The surface covered by the binder was a patch of helices and connecting loops on a DNA-binding transcriptional regulator from Oceanospirillaceae, a protein with an XRE-family helix-turn-helix domain. What follows reports predicted changes in binding; structures and outcomes alike were computed, and none was measured.

Target sequence: MGMSISVSEKIRAIRDSEGMGRKAFADKLGISQRTLESIENKGTDPSSSILKAICKGYPAYTFWLTLDTVNPEIGQISPELKETASEYGKTGTDTE

Starting binder, a minibinder of 83 residues: DAESLLSALEEIVEDFFEKERADTLDDDEIKEVRKLLRLIRKLKEAGKDKELREKLEKKVIELLEKVIAKIAKKKKKKKKKKD

Backbone model:
């Protein structure tokens, strides 16, 4: 089994991958910015309603967040997978 | 925690099923979605039985992927028909 990051770390990764600040992310999802800060900074376990809100606002991460799996053929991705695809589409680096 | 993750997934599937049931899903797909919901609920209730949890989690993932792929394929065909 590969290494799995915490749910709190996954939430931060989704927000960072989408290029959003905490306030904008919270406002879009209809959740409290204070709650989001507690989840990301203190590792507070998010409630099911918080998790549902994130998945409804960013449906492509639903499998990764809830089941720790991806399936790009049906549009289910992770922030790492999205970042790798974006990096590949730019002018290459010296890394192969 | 695991229960919160599975409850969120269950609610998402329920919401999707309610929106899609009458217009998109055939009888076999309705049965598959109902089975998916039963599996998620069983996984939430599995407790400390690690072997049962692993078996149910695998079944949930497989069925969820199958249902989503079928619905996505149907929506593609529907769009072509409207040409």
């Amino acid at each position: 089994m590969g290494m799995s990051i915490s749910v709190s770390e996954k939430i931060r990764a989704i927000r960072d991958s989408e290029g959003m600040g905490r306030k904008a992310f919270a406002d879009k999802l209809g959740i409290s910015q204070r709650t989001l800060e507690s989840i990301e900074n203190k590792g507070t376990d998010p409630s099911s309603s918080i998790l549902k809100a994130i998945c409804k606002g960013y449906p492509a991460y639903t499998f990764w967040l809830t089941l720790d799996t991806v399936n790009p053929e049906i549009g289910q991705i992770s922030p790492e997978l999205k970042e790798t695809a974006s990096e590949y589409g730019k002018t290459g680096t010296d890394t192969e | 925690d695991a229960e919160s993750l599975l409850s969120a997934l269950e609610e998402i599937v329920e919401d999707f099923f309610e929106k899609e049931r009458a217009d998109t899903l055939d009888d076999d797909e309705i049965k598959e979605v109902r089975k998916l919901l039963r599996l998620i609920r069983k996984l939430k209730e599995a407790g400390k039985d690690k072997e049962l949890r692993e078996k149910l989690e695998k079944k949930v993932i497989e069925l969820l992927e199958k249902v989503i792929a079928k619905i996505a394929k149907k929506k593609k065909k529907k769009k072509k028909k409207k040409d």

The patch was mixed in character. On the target, Val7, Leu51, Phe63, Thr66 and Leu67 offered a largely hydrophobic floor, Lys52 and Lys56 brought positive charge, and the loops around Asp45 to Ser47 and Thr69 to Ile74 formed the edges. The binder met it with its first and third helices. From helix 1, Leu5, Ala8, Leu9 and Ile12 lay against the target's Ser48, Leu51, Cys55 and their neighbours, while Glu11 and Asp15 formed salt bridges with the lysines. From helix 3, Val60, Ile61, Leu64, Glu65 and Ile68 covered Phe63, Leu67, Thr69 and Ile74. Binder Asp1 sat close to target Asp45, a pairing of like charges. Each design below was compared with the running best, which at the outset was the starting binder.

### A8S with I68M

The first design carried A8S in helix 1 and I68M in helix 3. Regarding the target, it was predicted to be a far worse binder than the running best, and the starting binder was kept. Ala8 had rested against the target's Ser48 and Leu51, and Ile68 against Phe63 and Ile74. With both substitutions present, the model no longer placed the binder reliably, so no new contacts could be read. Serine adds a polar group where alanine had faced Leu51, which may have contributed, but the pair could not be separated here.

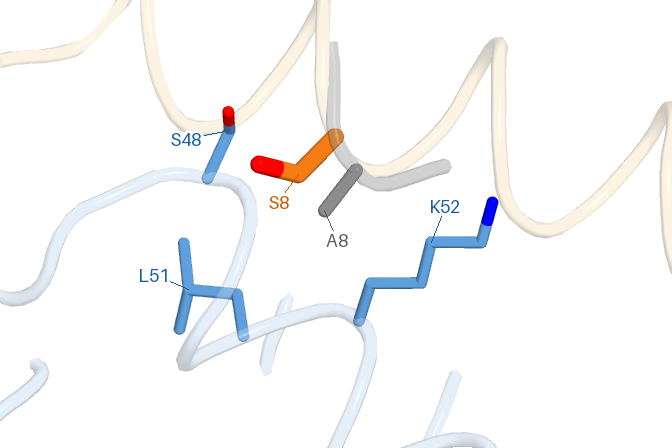
Close-up of A8S, with the old side chain in gray, the new one in orange and target residues Ser48, Leu51 and Lys52 in blue. The close-ups each come from a single predicted structure, whose polar contacts are dashed; a bond that most other predictions lack is treated as absent in the text.

### S4L with A8E

The second design combined S4L and A8E, both in helix 1. Predicted affinity went down by a wide margin, and the running best was unchanged. Ser4 had made only slight contact with target residues Pro46 to Ser48 and Leu51, whereas Ala8 was fitted against Ser48 and Leu51. The variant gave no dependable arrangement at the interface. Glutamate is larger than alanine and charged, a poor match for Leu51, and this probably mattered, although the leucine at position 4 may have shared in the loss.

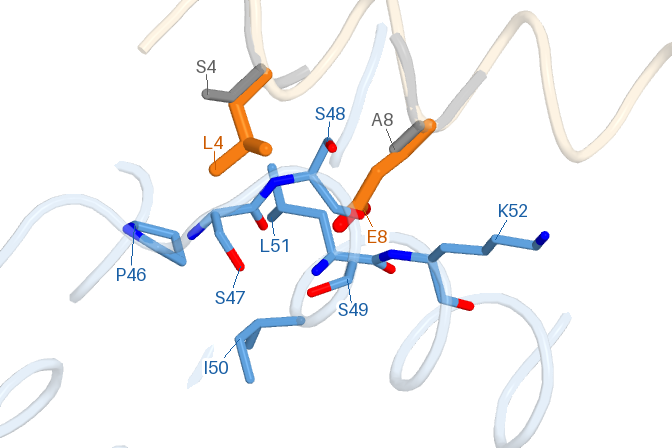
Close-up of S4L and A8E, the variant laid onto the earlier design's pose, with target residues Pro46 to Lys52 drawn.

### L64I with E65I

Next came L64I and E65I, neighbours in helix 3. In this variant, recognition of the target was predicted to be far poorer than in the running best, which therefore stood. Leu64 had covered the target's Phe63, and Glu65 had touched both Phe63 and Ile74. Once both were isoleucine, the predicted complex lost its definition. Replacing Glu65 removed a charged, polar side chain at the edge of the patch, which may have cost more than the added hydrophobic surface returned; the change at Leu64 could equally have been involved.

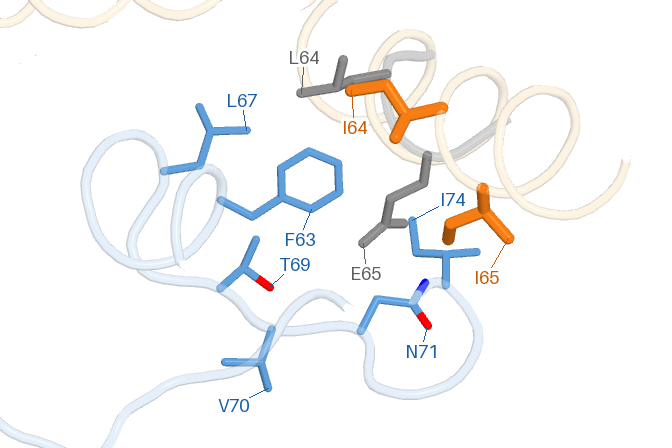
Close-up of L64I and E65I, with target residues Phe63, Leu67, Thr69, Val70, Asn71 and Ile74 drawn.

### S4E with S7N

This design placed S4E and S7N in helix 1. Together they were expected to leave binding about as it was, and they were not carried forward. Glu4 gained a hydrogen bond from its side chain to the backbone of target Ser48, where Ser4 had made only glancing contact. Asn7 touched Ser48 as lightly as Ser7 had. Elsewhere, binder Leu9 lost its contact with the target's Thr66. The new polar contact may have been offset by that loss of packing.

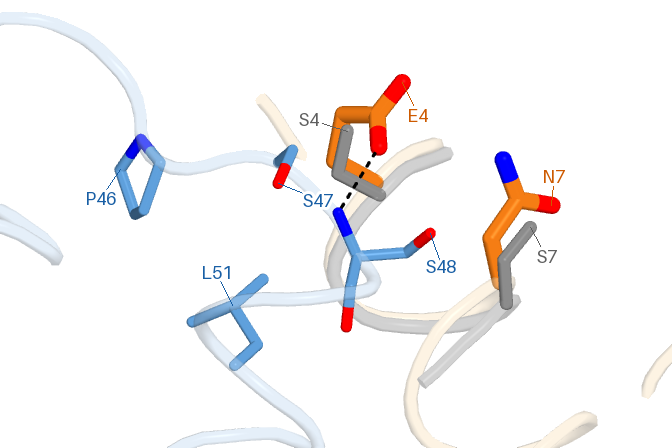
Close-up of S4E and S7N, with target residues Pro46, Ser47, Ser48 and Leu51 drawn.

### D1Q with E11R

D1Q changed the binder's first residue and E11R a position in helix 1. The variant brought no clear gain and no clear loss in predicted binding, so the running best remained the starting binder. Gln1 relieved the like-charge pairing with target Asp45, lay against Val7, Asp45 and Pro46, and formed a side-chain hydrogen bond to the backbone of Pro46. Arg11 still rested on Lys52 but could not keep the salt bridge that Glu11 had made, since both side chains were now positive. A gain at one end and a loss at the other would fit the level result, though neither was tested alone.

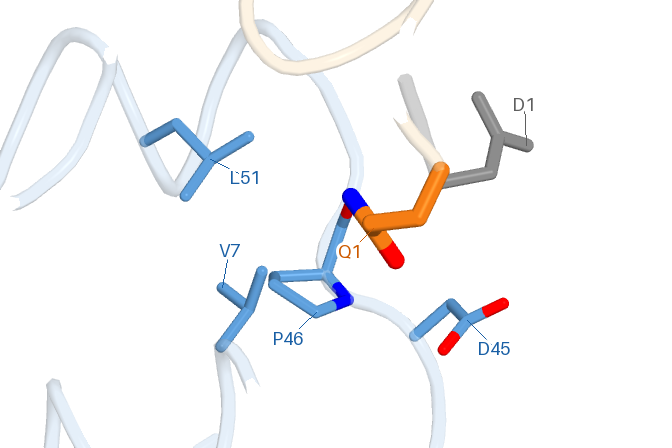
Close-up of D1Q, with target residues Val7, Asp45, Pro46 and Leu51 drawn.

### E11T with I68L

Here E11T in helix 1 was joined to I68L in helix 3. Binding-wise, the variant was predicted to be impaired, and it was set aside. Thr11 kept contact with the target's Lys52 but lost the salt bridge, being uncharged. Leu68 covered the same target residues as Ile68 had, Phe63 and Ile74. The lost charge pairing is the visible difference and may have contributed, but a subtler misfit of the leucine could not be excluded.

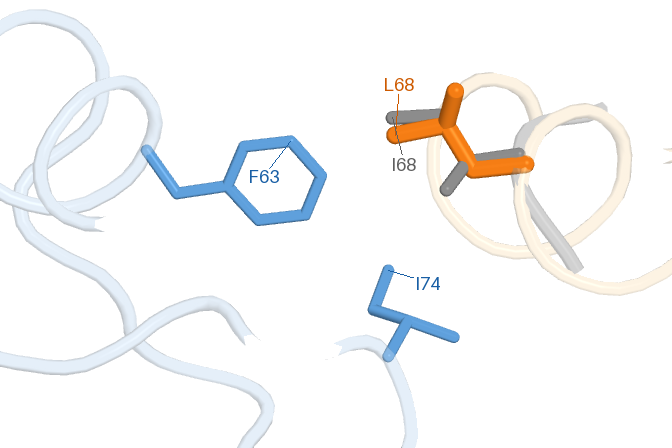
Close-up of I68L, with target residues Phe63 and Ile74 drawn.

### L5P with S7T

This design introduced L5P and S7T near the start of helix 1. Regarding the target, it was predicted to be a better binder than the running best, and it became the new one. Pro5 kept the contacts of Leu5 with target residues Leu51 and Thr66 but gave up Val7. Thr7 settled against Ser48, which Ser7 had only brushed. The extra methyl group of threonine offers a simple reason for that firmer contact, but how much each substitution contributed was not resolved.

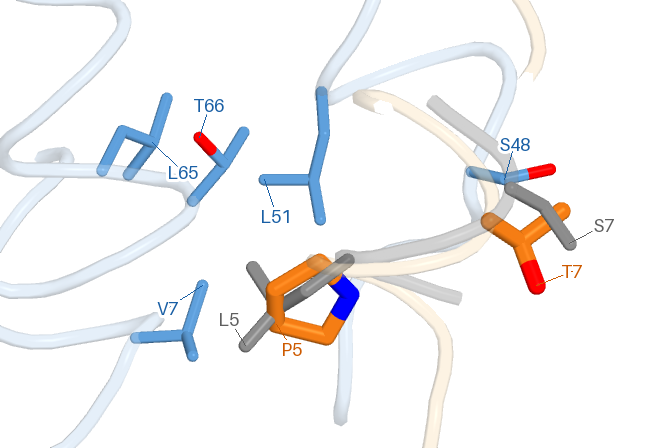
Close-up of L5P and S7T, with target residues Val7, Ser48, Leu51, Leu65 and Thr66 drawn.

### A8S alone

A8S was now made by itself on the new running best. Predicted affinity for the variant went down steeply, and the substitution was rejected. Ala8 had again been lying against the target's Ser48 and Leu51, and with serine there the model found no trustworthy placement. Since nothing else had changed, the loss belonged to this position. The difference is one hydroxyl group, which suggests that the site tolerates little added polarity or size.

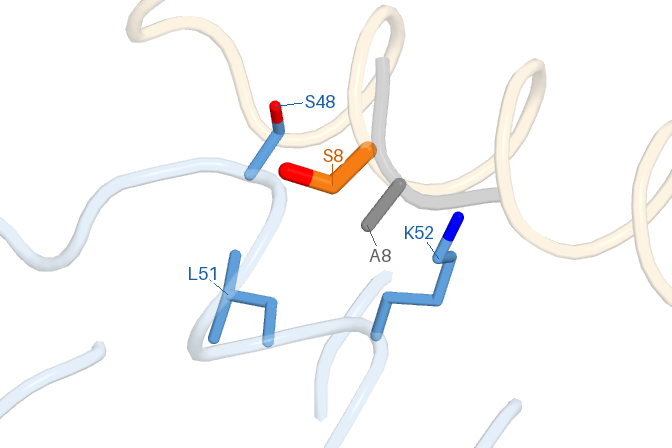
Close-up of A8S, with target residues Ser48, Leu51 and Lys52 drawn.

### P5M with L9Y

P5M and L9Y both altered the face of helix 1 that met the target. In this variant, recognition of the target was predicted to be much poorer than in the running best, which was retained. Pro5 had covered Leu51 and Thr66, and Leu9 had covered Thr66 and Leu67. With methionine and tyrosine in their places, the interface could not be modelled with confidence. Tyrosine is bulkier than leucine and carries a hydroxyl, so it may have been hard to accommodate, but the methionine was also a candidate.

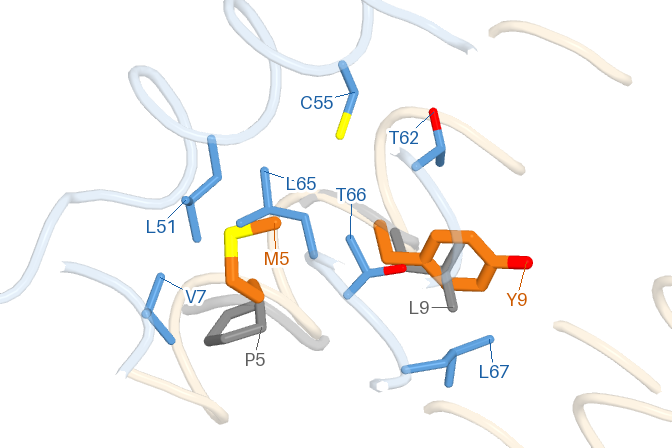
Close-up of P5M and L9Y, the variant laid onto the earlier design's pose, with target residues Val7, Leu51, Cys55, Thr62, Leu65, Thr66 and Leu67 drawn.

### K75E

K75E reversed a charge towards the far end of helix 3. It was expected to leave binding about as it was, and it was not adopted. Neither Lys75 nor Glu75 held any steady contact with the target. A side chain that stays clear of the partner would be expected to have little direct influence, even when its charge is inverted.

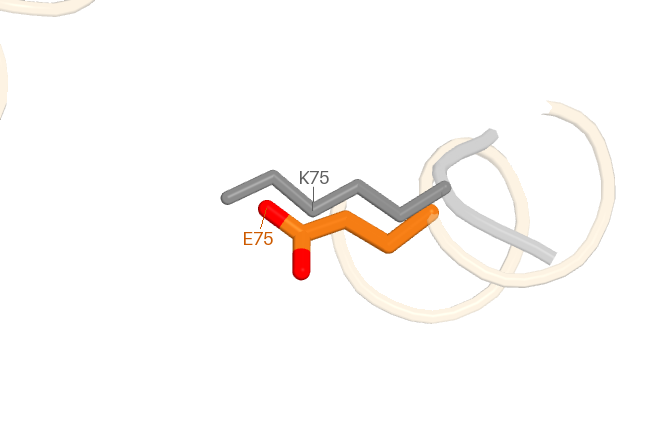
Close-up of K75E, where no target residue is close enough to be drawn.

### A8L with E65A

This design paired A8L in helix 1 with E65A in helix 3. The variant was dropped, as it was predicted to bind the target far less well. In the running best, Ala8 lay on the target's Ser48 and Leu51, while Glu65 touched Phe63 and formed a hydrogen bond to Asn71. No settled interface emerged from the model. Leucine is hydrophobic, like alanine, but much larger, so size may have been the difficulty at position 8; the loss of a polar side chain at position 65 may have added to it.

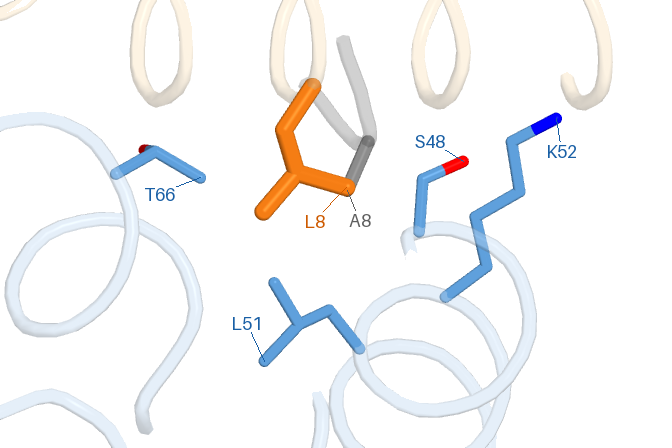
Close-up of A8L, with target residues Ser48, Leu51, Lys52 and Thr66 drawn.

### T7S with E65D

T7S returned position 7 to its original serine, and E65D shortened the acidic side chain in helix 3. Binding-wise, the variant was predicted to be impaired, and the running best stood. The binder shifted on the target. Ser7 lost the contact of Thr7 with Ser48, and Asp65 only grazed Asn71, without the hydrogen bond or the contact with Phe63 that Glu65 had made. Pro5 gained Ser48, Leu6 gained Thr66, and the backbone of Ala2 formed a hydrogen bond to Lys52, but Ala8 lost both Ser48 and Leu51, and Leu9 lost Thr66. The shorter side chains may have held the target less well, though their shares could not be told apart.

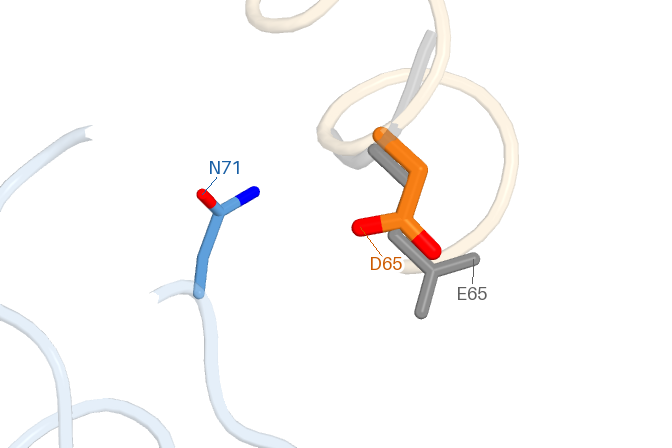
Close-up of E65D, the old binder laid onto the new pose, with target residue Asn71 drawn.

### E65S

E65S was a single substitution in helix 3. Regarding the target, the variant was predicted to be a better binder than the running best, and it took over that place. Ser65 kept the hydrogen bond to the target's Asn71 while giving up the contact of Glu65 with Phe63. A likely reason is that serine, small and neutral, preserved the useful polar contact without holding a negative charge beside an aromatic ring.

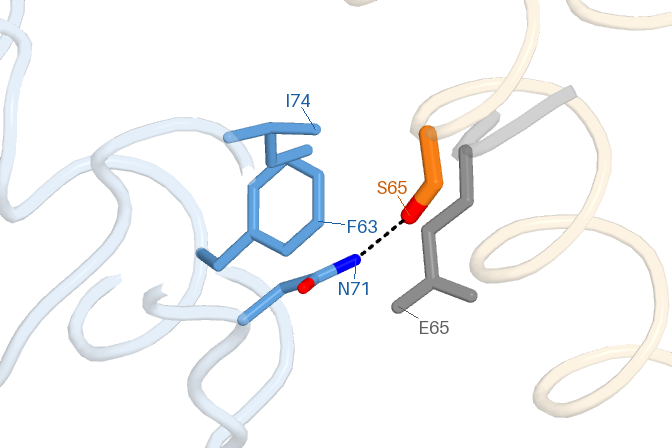
Close-up of E65S, with target residues Phe63, Asn71 and Ile74 drawn.

### A8Q with L9Y

A8Q and L9Y changed adjacent residues in helix 1. Predicted affinity for the variant went down severely, and neither was kept. Ala8 had covered Ser48 and Leu51 on the target, and Leu9 had covered Thr66 and Leu67. The replacements left the predicted complex without a reliable arrangement. Both new side chains were larger and more polar than the old ones, a plausible burden on a close, mostly hydrophobic contact.

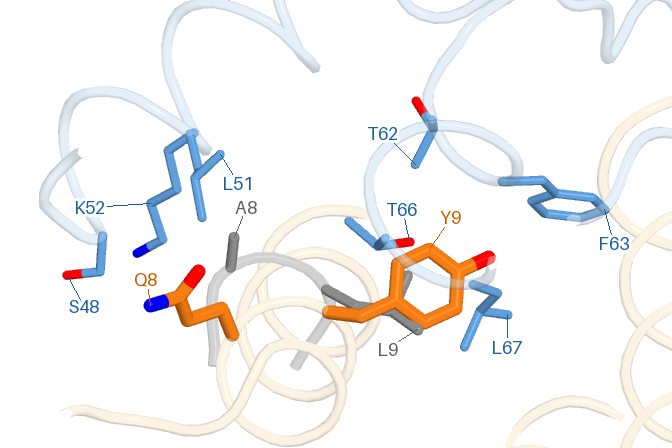
Close-up of A8Q and L9Y, with target residues Ser48, Leu51, Lys52, Thr62, Phe63, Thr66 and Leu67 drawn.

### S4A with A72Q

This design joined S4A in helix 1 to A72Q in helix 3. In the variant, recognition of the target was predicted to be improved over the running best, and both substitutions were carried forward. Ala4 rested on Ser48, where Ser4 had made only loose contact. Gln72 reached a part of the target that Ala72 had not, lying against Ile74 and forming a side-chain hydrogen bond to its backbone. Ala8 also gained contact with Lys52, and Glu11 a salt bridge with it. The longer, polar glutamine plausibly helped at the loop, but the two substitutions were not tested apart.

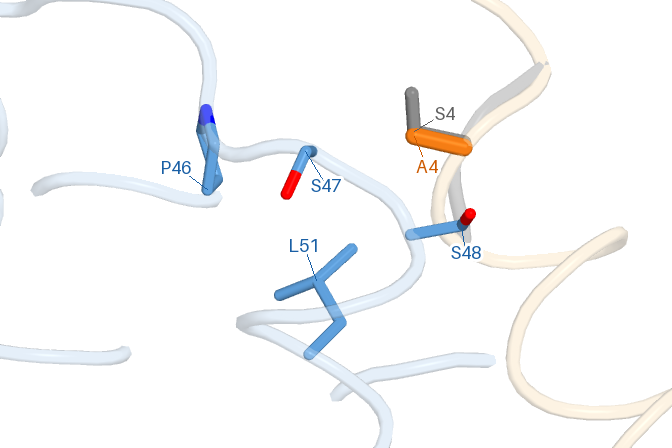
Close-up of S4A, with target residues Pro46, Ser47, Ser48 and Leu51 drawn.

### I30V with K42Q

I30V and K42Q both fell in helix 2, away from the target. They were expected to leave binding about as it was, and the running best was not replaced. None of the side chains, old or new, made steady contact with the target. The absence of a contact to gain or lose fits the level prediction.

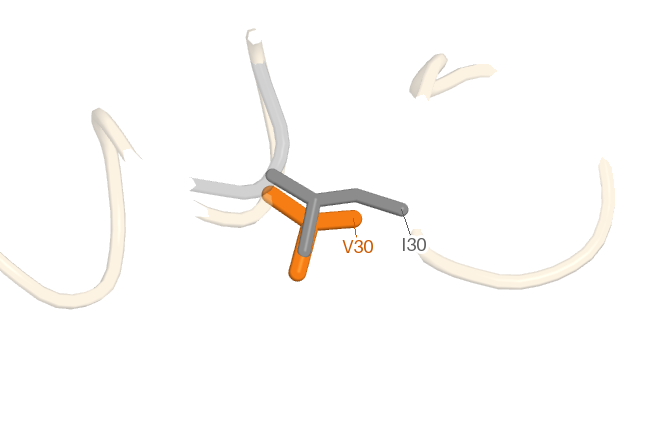
Close-up of I30V, where no target residue is close enough to be drawn.

### V60I with I61V

V60I and I61V exchanged similar side chains at neighbouring positions in helix 3. The variant showed no clear gain or loss in predicted binding and was not carried forward. Ile60 still covered the target's Leu67, and Val61 still covered Leu67 and Thr69. All these side chains are aliphatic and close in size, which probably explains why the pair made so little difference.

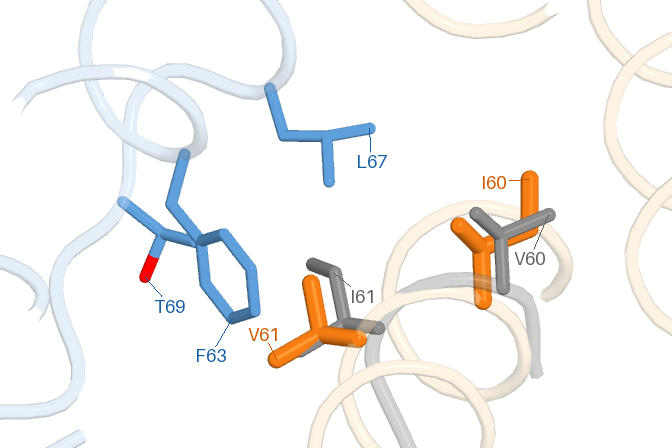
Close-up of V60I and I61V, with target residues Phe63, Leu67 and Thr69 drawn.

### I12A with I61V

I61V appeared again, this time with I12A in helix 1. Binding-wise, the variant was predicted to be impaired, and it was discarded. Ile12 had covered Lys52 and Cys55 on the target; Ala12 touched neither steadily. The salt bridge between Glu11 and Lys52 was lost as well, while Val61 kept the contacts of Ile61. The shortened side chain at position 12 was the likelier cause, since I61V had also been part of the preceding, level design.

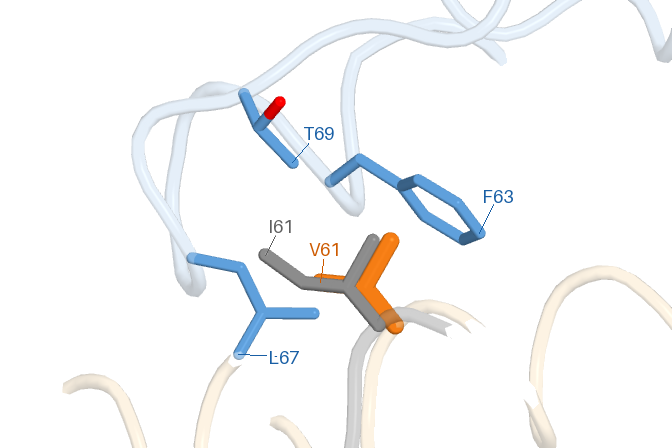
Close-up of I61V, with target residues Phe63, Leu67 and Thr69 drawn.

### A4M with L9F

The last design enlarged two helix 1 side chains through A4M and L9F. Regarding the target, it was predicted to be a far worse binder than the running best, which was kept. Locally the contacts grew: Met4 reached Ser47 as well as Ser48, Phe9 added Thr62 and Phe63 to Thr66 and Leu67, and Ile61 gained Phe63. Against this, Thr7 lost Ser48, Ala8 lost Lys52, and Asp15 lost its salt bridge with Lys56. These losses may have counted, but the contacts alone do not explain so large a drop.

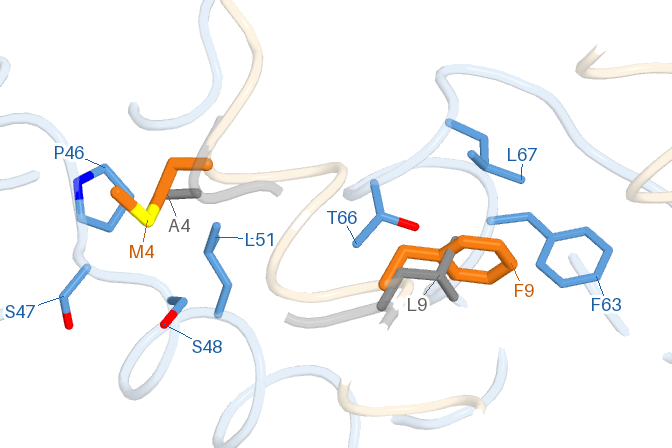
Close-up of A4M and L9F, with target residues Pro46, Ser47, Ser48, Leu51, Phe63, Thr66 and Leu67 drawn.

### The best design and what the target wants

The overall best was the design that introduced S4A and A72Q, which also carried L5P, S7T and E65S. It was predicted to bind far better than the starting binder.

Final binder sequence: DAEAPLTALEEIVEDFFEKERADTLDDDEIKEVRKLLRLIRKLKEAGKDKELREKLEKKVIELLSKVIAKIQKKKKKKKKKKD

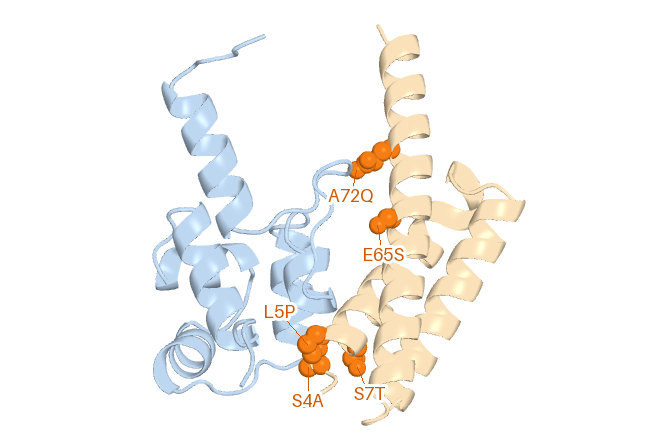
The whole final complex, with the target in pale blue, the binder in pale orange and the side chains that differ from the start as orange spheres.

For this target, the predictions favored a binder whose helix 1 lies close to Ser48, Leu51 and Lys52. Position 8 was the most demanding: it wanted alanine. Serine alone was enough to spoil the prediction, and glutamate, leucine and glutamine fared equally badly in combinations. Position 9 appeared to want leucine against Thr66 and Leu67; tyrosine and phenylalanine featured only in failed designs, always with a partner substitution. Position 12 seemed to need a full-sized aliphatic side chain over Lys52 and Cys55. Proline at 5 with threonine at 7 was favored as a pair, as was alanine at 4 together with glutamine at 72.

Acidic side chains at 11 and 15 suited the target's lysines, although the salt bridge at 11 was not strictly required, since arginine there, alongside D1Q, gave a level result. On helix 3, aliphatic residues at 60, 61, 64 and 68 covered Phe63, Leu67, Thr69 and Ile74. Valine and isoleucine were interchangeable at 60 and 61 when swapped together, while the changes tried at 64 and 68 appeared only in weaker designs. Position 65 favored a small, neutral, polar side chain that could hold Asn71, and serine supplied it. The main things to avoid were added bulk or polarity at 8 and, more tentatively, aromatic residues at 9. The substitutions tried at 30, 42 and 75, away from the target, offered little to gain.